# Side-chain substitutions in a nanobody designed against immunity protein 10

The target was immunity protein 10 of a polymorphic toxin system from Undibacterium.

Target sequence: MIIQFSASEAAMDTEYETVTTGVTNGEEYLLFQRHEIHGDEDDTGVYIEYQDQCQAGENIVASVSLSRNLLTVILAAPLYQRKEISSFEICLNISDAQFTALRQGLEFTFWDRMDQLLIVE

Starting nanobody, numbered sequentially along the chain: QVQLVESGGGLVQAGDSLRLSCAASGRTGSIVTVAWFRQAPGKEREFVAAIRRFFGFTYYADSVRGRFTISKDNAKNTVNLRMNSLKSEDTAIYYCAAIVKYGPVDISDPDEYDYWGQGTQVTVSS

Predicted starting complex, target first:
Amino acid sequence: MIIQFSASEAAMDTEYETVTTGVTNGEEYLLFQRHEIHGDEDDTGVYIEYQDQCQAGENIVASVSLSRNLLTVILAAPLYQRKEISSFEICLNISDAQFTALRQGLEFTFWDRMDQLLIVE
Amino acid sequence: QVQLVESGGGLVQAGDSLRLSCAASGRTGSIVTVAWFRQAPGKEREFVAAIRRFFGFTYYADSVRGRFTISKDNAKNTVNLRMNSLKSEDTAIYYCAAIVKYGPVDISDPDEYDYWGQGTQVTVSS
Repeated sequence: MIIQFSASEAAMDTEYETVTTGVTNGEEYLLFQRHEIHGDEDDTGVYIEYQDQCQAGENIVASVSLSRNLLTVILAAPLYQRKEISSFEICLNISDAQFTALRQGLEFTFWDRMDQLLIVE
Repeated sequence: QVQLVESGGGLVQAGDSLRLSCAASGRTGSIVTVAWFRQAPGKEREFVAAIRRFFGFTYYADSVRGRFTISKDNAKNTVNLRMNSLKSEDTAIYYCAAIVKYGPVDISDPDEYDYWGQGTQVTVSS
């Protein structure tokens, strides 16, 4: 199953211990998280969450493709719940500043597996 | 460490409104989700509402949906529960709780919560 929605907002939040990056339209969201300190014992890899913490997983992303108007995410393994979901296609209607935050957050999240992240101009 | 302190409880009549606040302090940047639970005498703690810190998405138990509103005030580092159309069945001790670890969790399960406040009493009389 492919999840499709249009996002009107994107953000990156640098917390004390985590970097969180995501997109939303106010009704649906997709977010990623990575531990702030690379290689730390709490750095368990790439976390992804769709709509609810029970619809999430760690290290289950096969690839992410990001262009100015489209975010595509392909899963290599299922979410904890909603296991029928295999990919996301999210149209981006966001500002240049929000796109920059989204791109920077994804680059941070995938720092040790950049072959899974494709930035398309 | 995170500390949570509830306030705003009291005695009200059925049909009234009441606003609870949960003040967070300490390493509050680690908070993923804040929730309200309640416990009536002789019953187990039950989920009331939660707010996901990132993007501010909210979740409600069916028994309170449409009557209660959870919100956050980032400037004050508080999470609020506005309770409208209160019923005698809403009488309970209300607890604020926080999850500080990312991961797949059932947000309605009190065992998933890392930090708890001491609670505030809400009593709704007929």

All structures and effects described here were computed, and none was measured in the laboratory.

## CDR1 and the center of CDR3

Round 1 gave the starting nanobody tyrosine in place of Arg27 and threonine in place of Ile99, which was predicted to leave it binding far less tightly. Arg27, in CDR1, had rested against target Tyr16 and formed a salt bridge with target Glu17, while Ile99, in CDR3, only grazed target Gln53. The variant could not be placed reliably on the target, and neither substitution could be blamed alone.

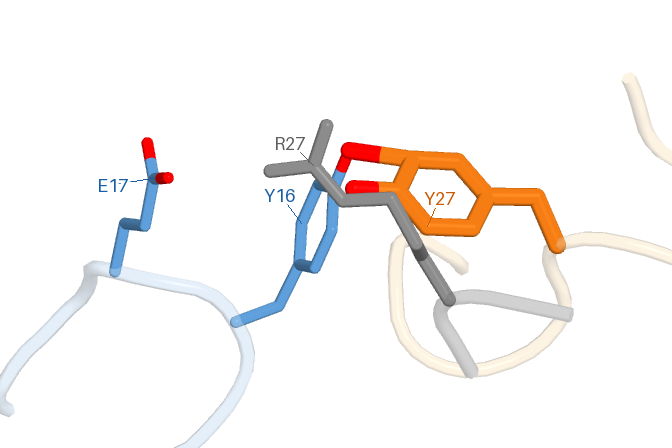
Tyrosine in place of Arg27 near target Tyr16 and Glu17, with the old side chain gray, the new one orange and target residues blue. The close-ups each come from a single predicted structure, whose polar contacts are dashed; a bond that most other predictions lack is treated as absent in the text.

The round 2 variant, with tryptophan in place of Arg27, glutamine in place of Ile99 and threonine in place of Tyr102, was a far worse binder in the prediction. Tyr102, in CDR3, had lain against target Thr18, Gln33 and Tyr47 and hydrogen-bonded to target Thr20. No dependable complex emerged. Both variants so far had paired an aromatic residue at 27 with a polar one at 99, so either feature could have been responsible.

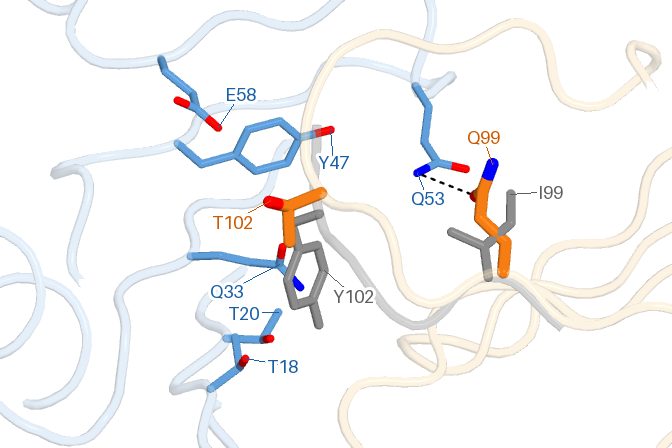
Threonine in place of Tyr102 and glutamine in place of Ile99, with target Thr18, Thr20, Gln33, Tyr47, Gln53 and Glu58.

For tryptophan in place of Arg27, aspartate in place of Phe55 and arginine in place of Tyr102 (round 3), predicted binding was far lower. Phe55, in CDR2, had covered target Glu9, Ala11, Gly22, Val23, Thr24 and Tyr29. Aspartate would offer little surface to that strand face and might be repelled by target Glu9, although the uncertain binding mode left this untested.

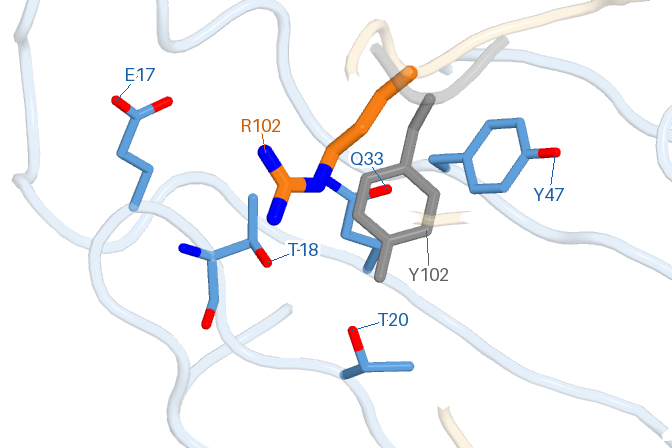
Arginine in place of Tyr102, superposed on the reference pose, with target Glu17, Thr18, Thr20, Gln33 and Tyr47.

Round 4 assessed threonine in place of Tyr102 alone, and the computed verdict was beneficial. The smaller side chain gave up the tyrosine's contacts and merely brushed target Glu58. Binder Gly103 lost its backbone hydrogen bond to target Gln53, while binder Tyr59 settled against target Asp52. These contacts did not account for the gain, though they showed that the ring was dispensable. The variant became the reference, the best design so far and the basis for further substitutions.

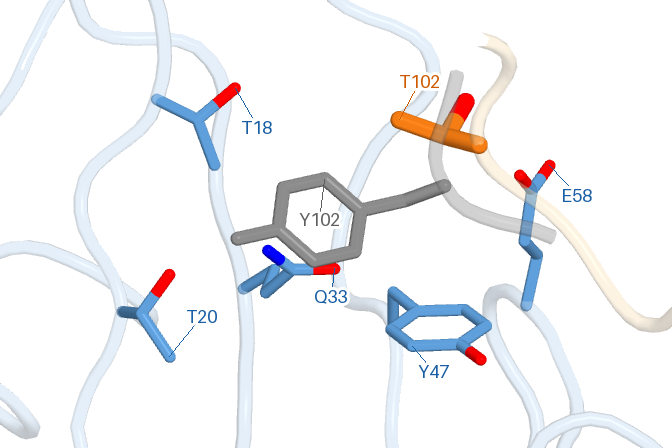
Threonine in place of Tyr102, with target Thr18, Thr20, Gln33, Tyr47 and Glu58.

## CDR2 and the target's strand face

With serine in place of Arg52, valine in place of Phe54 and phenylalanine in place of Tyr59 (round 5), the predicted binding ranked far below that of the reference. In CDR2, Arg52 had formed a salt bridge with target Glu49, and Phe54 had spread across target Ala11, Asp13, Thr20, Thr21 and Leu31. Tyr59 had hydrogen-bonded to target Tyr29 and the backbone of target Gln51. A charge, a ring and a hydroxyl were removed together, and no credible pose remained to distinguish their effects.

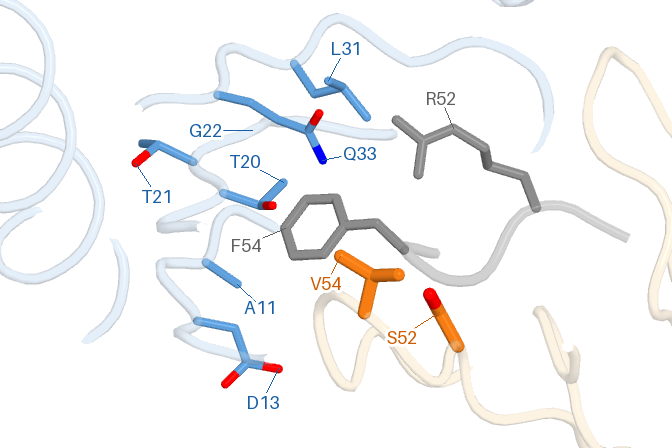
Valine in place of Phe54 and serine in place of Arg52, with target Ala11, Asp13, Thr20, Thr21, Gly22, Leu31 and Gln33.

When round 6 introduced tyrosine in place of Phe57, predicted affinity fell. Phe57, in CDR2, had lain along target Gly26, Glu27, Glu28 and Tyr29. Tyrosine kept this packing except at Glu28 and added hydrogen bonds to target Thr24 and the backbone of target Gly26 and Glu27. The contacts offered no clear explanation, but the new bonds may not have repaid the cost of stripping water from the polar groups.

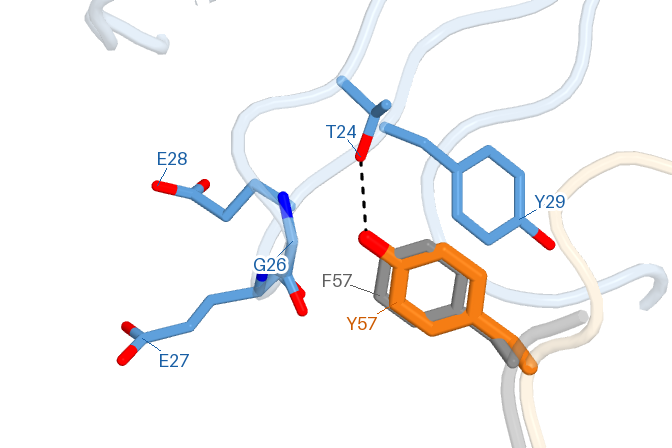
Tyrosine in place of Phe57, with target Thr24, Gly26, Glu27, Glu28 and Tyr29.

## The target loops around Tyr16 and Asp52

In round 7, valine in place of Arg27 and arginine in place of Ile107 probably left the binder holding the target more tightly, according to the model. Position 27 exchanged its salt bridge to target Glu17 for packing against target Tyr16. In CDR3, Ile107 had leaned on target Gln53, whereas arginine paired with target Asp52, a charge well suited to this acidic protein. Binder Ser30 also reached target Tyr16, binder Phe54 reached target Met12, and binder Gly103 regained its backbone bond to target Gln53. Both substitutions entered the reference, their individual shares unknown.

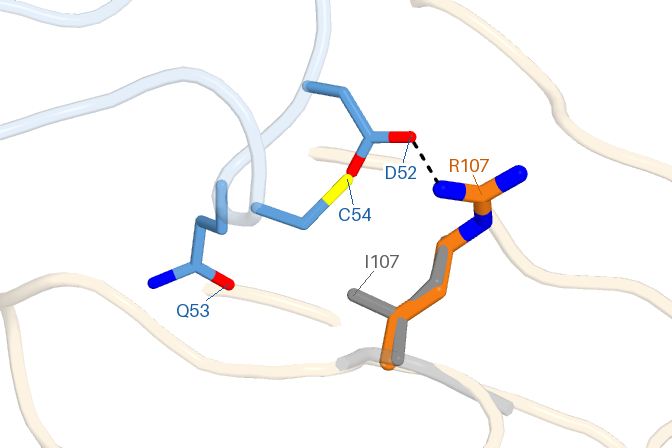
Arginine in place of Ile107, with target Asp52, Gln53 and Cys54.

The round 8 variant, with valine in place of Tyr59, was modelled as a far worse binder. Valine had neither hydrogen bond, to target Tyr29 or Gln51, and scarcely reached target Asp52. Binder Phe54 lost contact with target Met12, and a new salt bridge from binder Arg53 to target Glu15 did not compensate. Either the ring or its hydroxyl could have been the important loss.

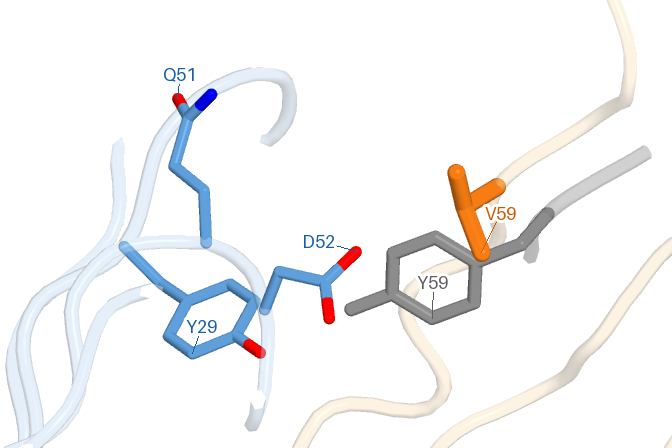
Valine in place of Tyr59, with target Tyr29, Gln51 and Asp52.

## The CDR2 aromatics and neighboring loops

For alanine in place of Arg52, tyrosine in place of Phe54 and tryptophan in place of Tyr59 (round 9), computed binding was far lower. Alanine could not maintain the salt bridge to target Glu49, and the two larger aromatics may have fitted their sites poorly. Without a trustworthy complex, these remained possibilities.

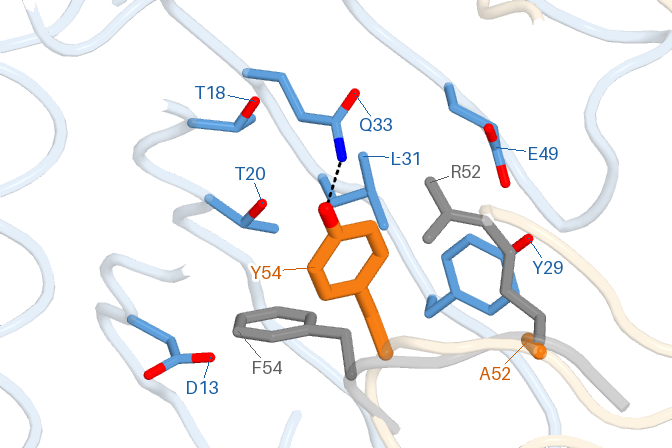
Tyrosine in place of Phe54 and alanine in place of Arg52, with target Asp13, Thr18, Thr20, Tyr29, Leu31, Gln33 and Glu49.

Round 10 assessed serine in place of both Phe55 and Gly103, and the predicted effect was strongly detrimental. Phe55 had covered target Gly22, Val23, Thr24 and Tyr29, while Gly103 had bonded to target Gln53 through its backbone. As in round 3, a small polar residue at 55 accompanied the loss of a well-defined pose. This suggested that the strand face needed a broad nonpolar partner, although neither round isolated that position.

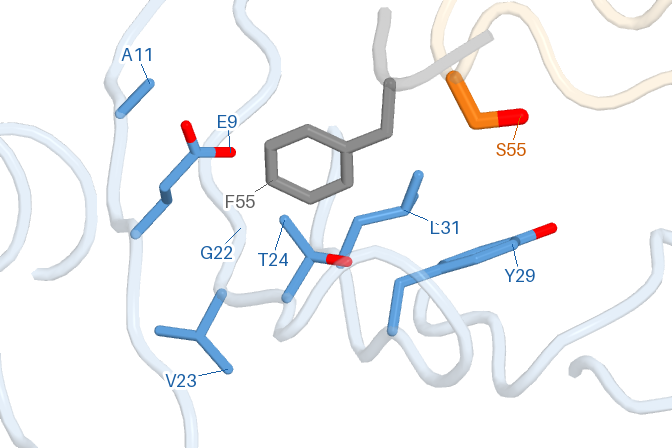
Serine in place of Phe55, with target Glu9, Ala11, Gly22, Val23, Thr24, Tyr29 and Leu31.

With tryptophan in place of Phe57, tyrosine in place of Gly103 and leucine in place of Pro104 (round 11), the design ranked far below the reference as a predicted binder. Trp57 touched the same target loop as phenylalanine had, while CDR3 rearranged. Tyr103 lay against target Tyr80, giving up glycine's bond to target Gln53. Pro104 had contacted target Tyr47, Ala56 and Tyr80, whereas Leu104 met target Gln53 and Cys54 and took over the backbone bond to Gln53 from binder Val105. The contacts did not reveal which change was costly.

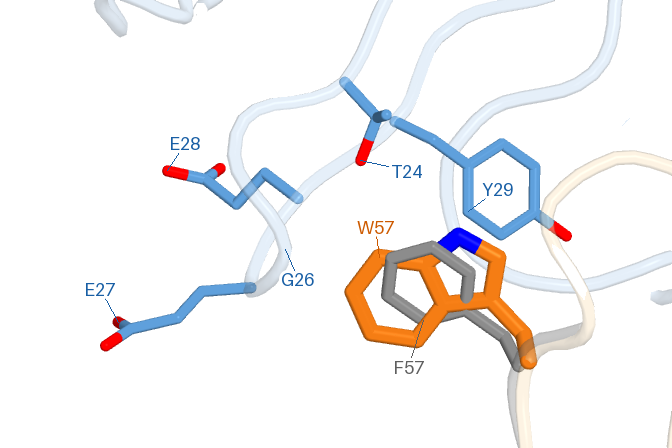
Tryptophan in place of Phe57, with target Thr24, Gly26, Glu27, Glu28 and Tyr29.

When round 12 introduced proline in place of Val27, aspartate in place of Ser30 and phenylalanine in place of Arg52, modelled affinity fell sharply. Val27 and Ser30 had both rested on target Tyr16, and Arg52 had paired with target Glu49. No convincing pose was found. Removing a positive charge while adding a negative one would plausibly disfavor this acidic surface, and proline may also have constrained CDR1.

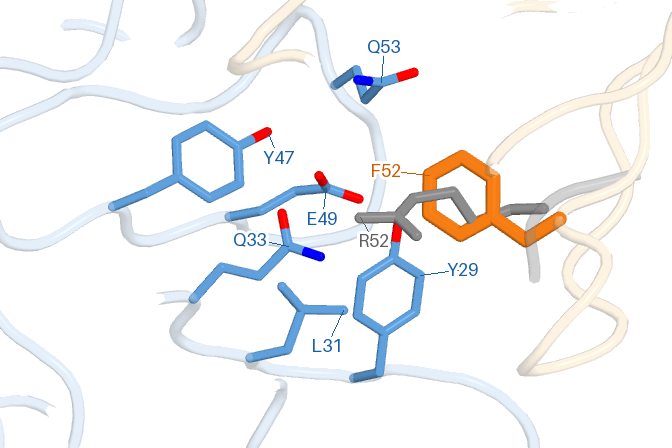
Phenylalanine in place of Arg52, superposed on the reference pose, with target Tyr29, Leu31, Gln33, Tyr47, Glu49 and Gln53.

## The target's Gln51 to Cys54 loop

In round 13, glutamine in place of Tyr59 was predicted to leave the binder holding the target far less tightly. Although capable of hydrogen bonding, glutamine reproduced neither bond to target Tyr29 or Gln51 and only skimmed target Asp52. Binder Phe54 again lost target Met12. A flexible polar side chain thus appeared no more adequate here than valine.

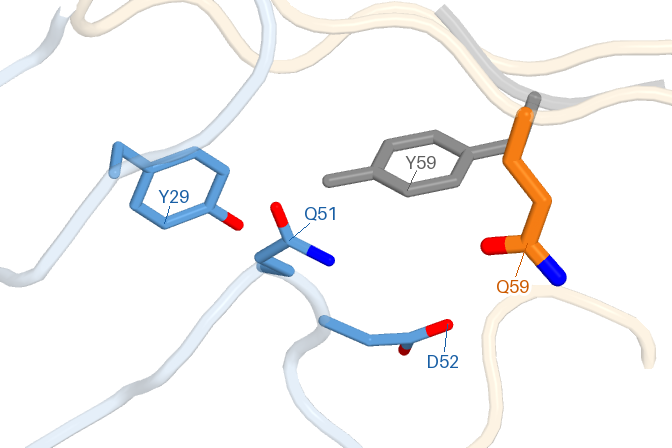
Glutamine in place of Tyr59, with target Tyr29, Gln51 and Asp52.

The round 14 variant, with phenylalanine in place of Tyr59 and leucine in place of both Gly103 and Pro104, was a better binder in the prediction and became the reference. Phe59 lacked the tyrosine's hydrogen bonds but lay against target Asp52, suggesting that valine and glutamine had chiefly lacked the ring.

Leu103 exchanged glycine's bond to target Gln53 for packing on target Ala56. Leu104, which has the backbone NH that proline lacks, rested on target Gln53 and bonded to its backbone, while binder Val105 released target Gln53 and Cys54. Binder Arg52 and Arg53 gained hydrogen bonds to target Gln33 and Thr20, respectively, and binder Thr102 met target Tyr47. No single substitution could be credited, and Leu104 had made the same backbone bond in round 11 within a much poorer design.

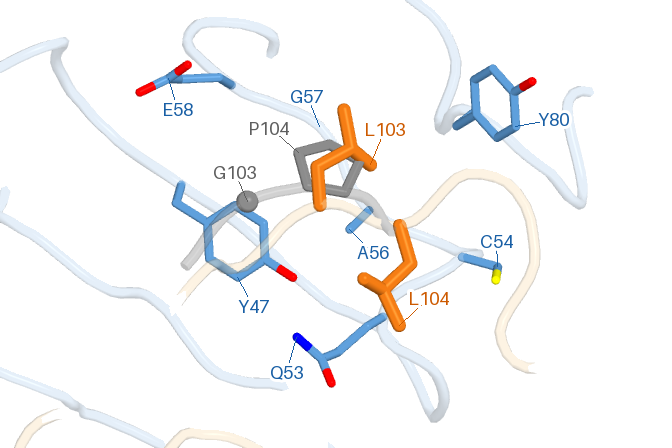
Leucine in place of both Pro104 and Gly103, with target Tyr47, Gln53, Cys54, Ala56, Gly57, Glu58 and Tyr80.

## The surface around target Tyr47 and Glu49

For leucine in place of Gly29, isoleucine in place of Arg52 and isoleucine in place of Thr102 (round 15), expected binding was far lower. Gly29, in CDR1, had been only marginally in contact with target Glu15 and Tyr16. Thr102 had rested on target Tyr47 and made backbone hydrogen bonds to it and to target Gln53. Isoleucine at 52 could replace neither of arginine's links, to target Gln33 and Glu49, a plausible cause that the unresolved pose could not confirm.

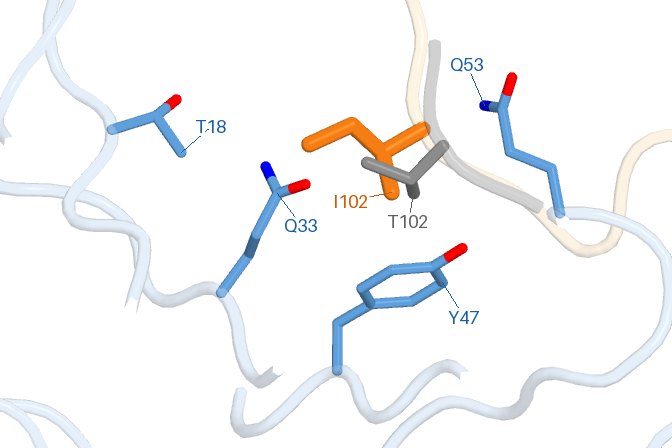
Isoleucine in place of Thr102, superposed on the reference pose, with target Thr18, Gln33, Tyr47 and Gln53.

Round 16 assessed tyrosine in place of Arg52, asparagine in place of Val105 and lysine in place of Arg107, and the computed verdict was strongly detrimental. Val105 had contacted target Tyr80, and Arg107 had paired with target Asp52. Lysine preserved that charge, but tyrosine removed the partner of target Glu49. Like every variant lacking Arg52, this one had no reliable pose, although each had carried other substitutions too.

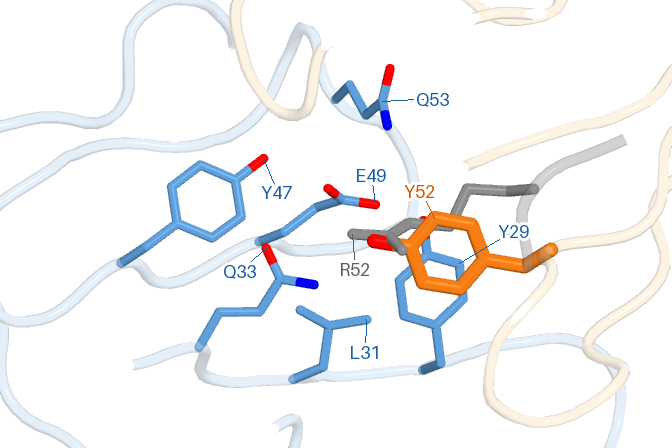
Tyrosine in place of Arg52, with target Tyr29, Leu31, Gln33, Tyr47, Glu49 and Gln53.

With tryptophan in place of Arg53 and proline in place of both Leu104 and Arg107 (round 17), predicted binding ranked far below that of the reference. Arg53, in CDR2, had formed a salt bridge with target Asp13, hydrogen-bonded to target Thr20 and lain against target Glu15, whereas tryptophan made no lasting contact. Pro104 returned to target Ala56 and Tyr80, passing the Gln53 backbone bond back to binder Val105. Pro107 touched target Asp52 without a charge to pair with it. The lost salt bridges offered a likely, though unisolated, explanation.

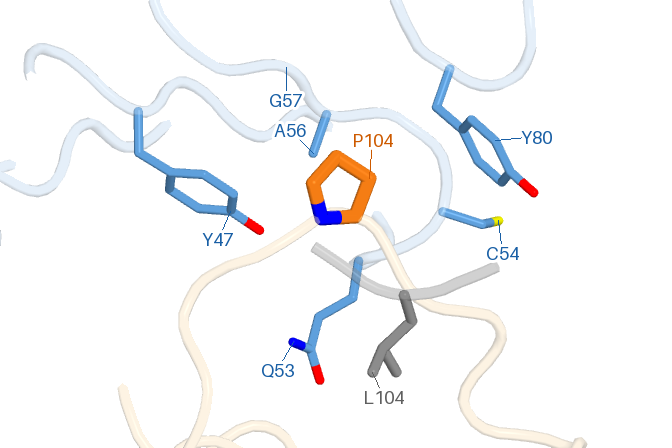
Proline in place of Leu104, with target Tyr47, Gln53, Cys54, Ala56, Gly57 and Tyr80.

## The interface as a whole

The round 14 design was the best overall, with a confidently modelled interface and far better predicted binding than the starting nanobody. It carried Val27, Phe59, Thr102, Leu103, Leu104 and Arg107.

Final sequence: QVQLVESGGGLVQAGDSLRLSCAASGVTGSIVTVAWFRQAPGKEREFVAAIRRFFGFTFYADSVRGRFTISKDNAKNTVNLRMNSLKSEDTAIYYCAAIVKTLLVDRSDPDEYDYWGQGTQVTVSS

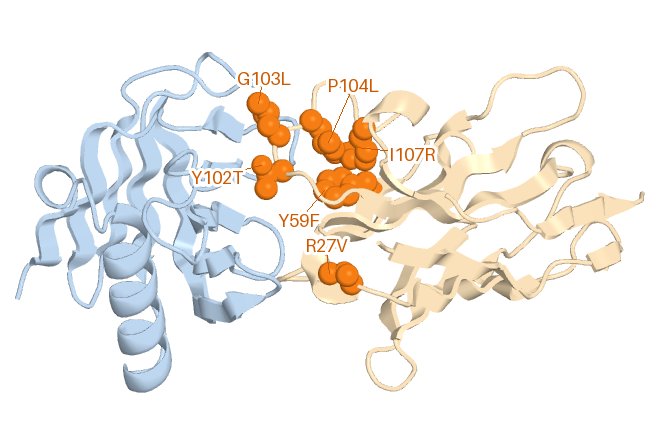
The final complex, with the target pale blue, the binder pale orange and side chains that differ from the start as orange spheres.

The predictions favored a binder that laid aromatic rings on the target and met its acidic residues with arginine. Binder Phe54 and Phe55 covered the strand face around target Gly22, and Phe57 lined the loop at target Gly26. Position 59 appeared to need a ring near target Asp52, with the hydroxyl optional. Binder Arg52, Arg53 and Arg107 paired with target Glu49, Asp13 and Asp52, respectively.

In CDR3, the favored arrangement had a small threonine at 102, aliphatic side chains at 103 to 105 against target Ala56, Gln53 and Tyr80, and backbone hydrogen bonds to target Gln53. In CDR1, compact Val27 and Ser30 sufficed against target Tyr16.

The clearest substitutions to avoid, each tested alone, were valine or glutamine at 59 and tyrosine at 57. The predictions also disfavored replacing Arg52 or Arg53, altering Phe54, placing small polar residues at 55 or putting aromatics at 27, but that evidence came only from combined substitutions.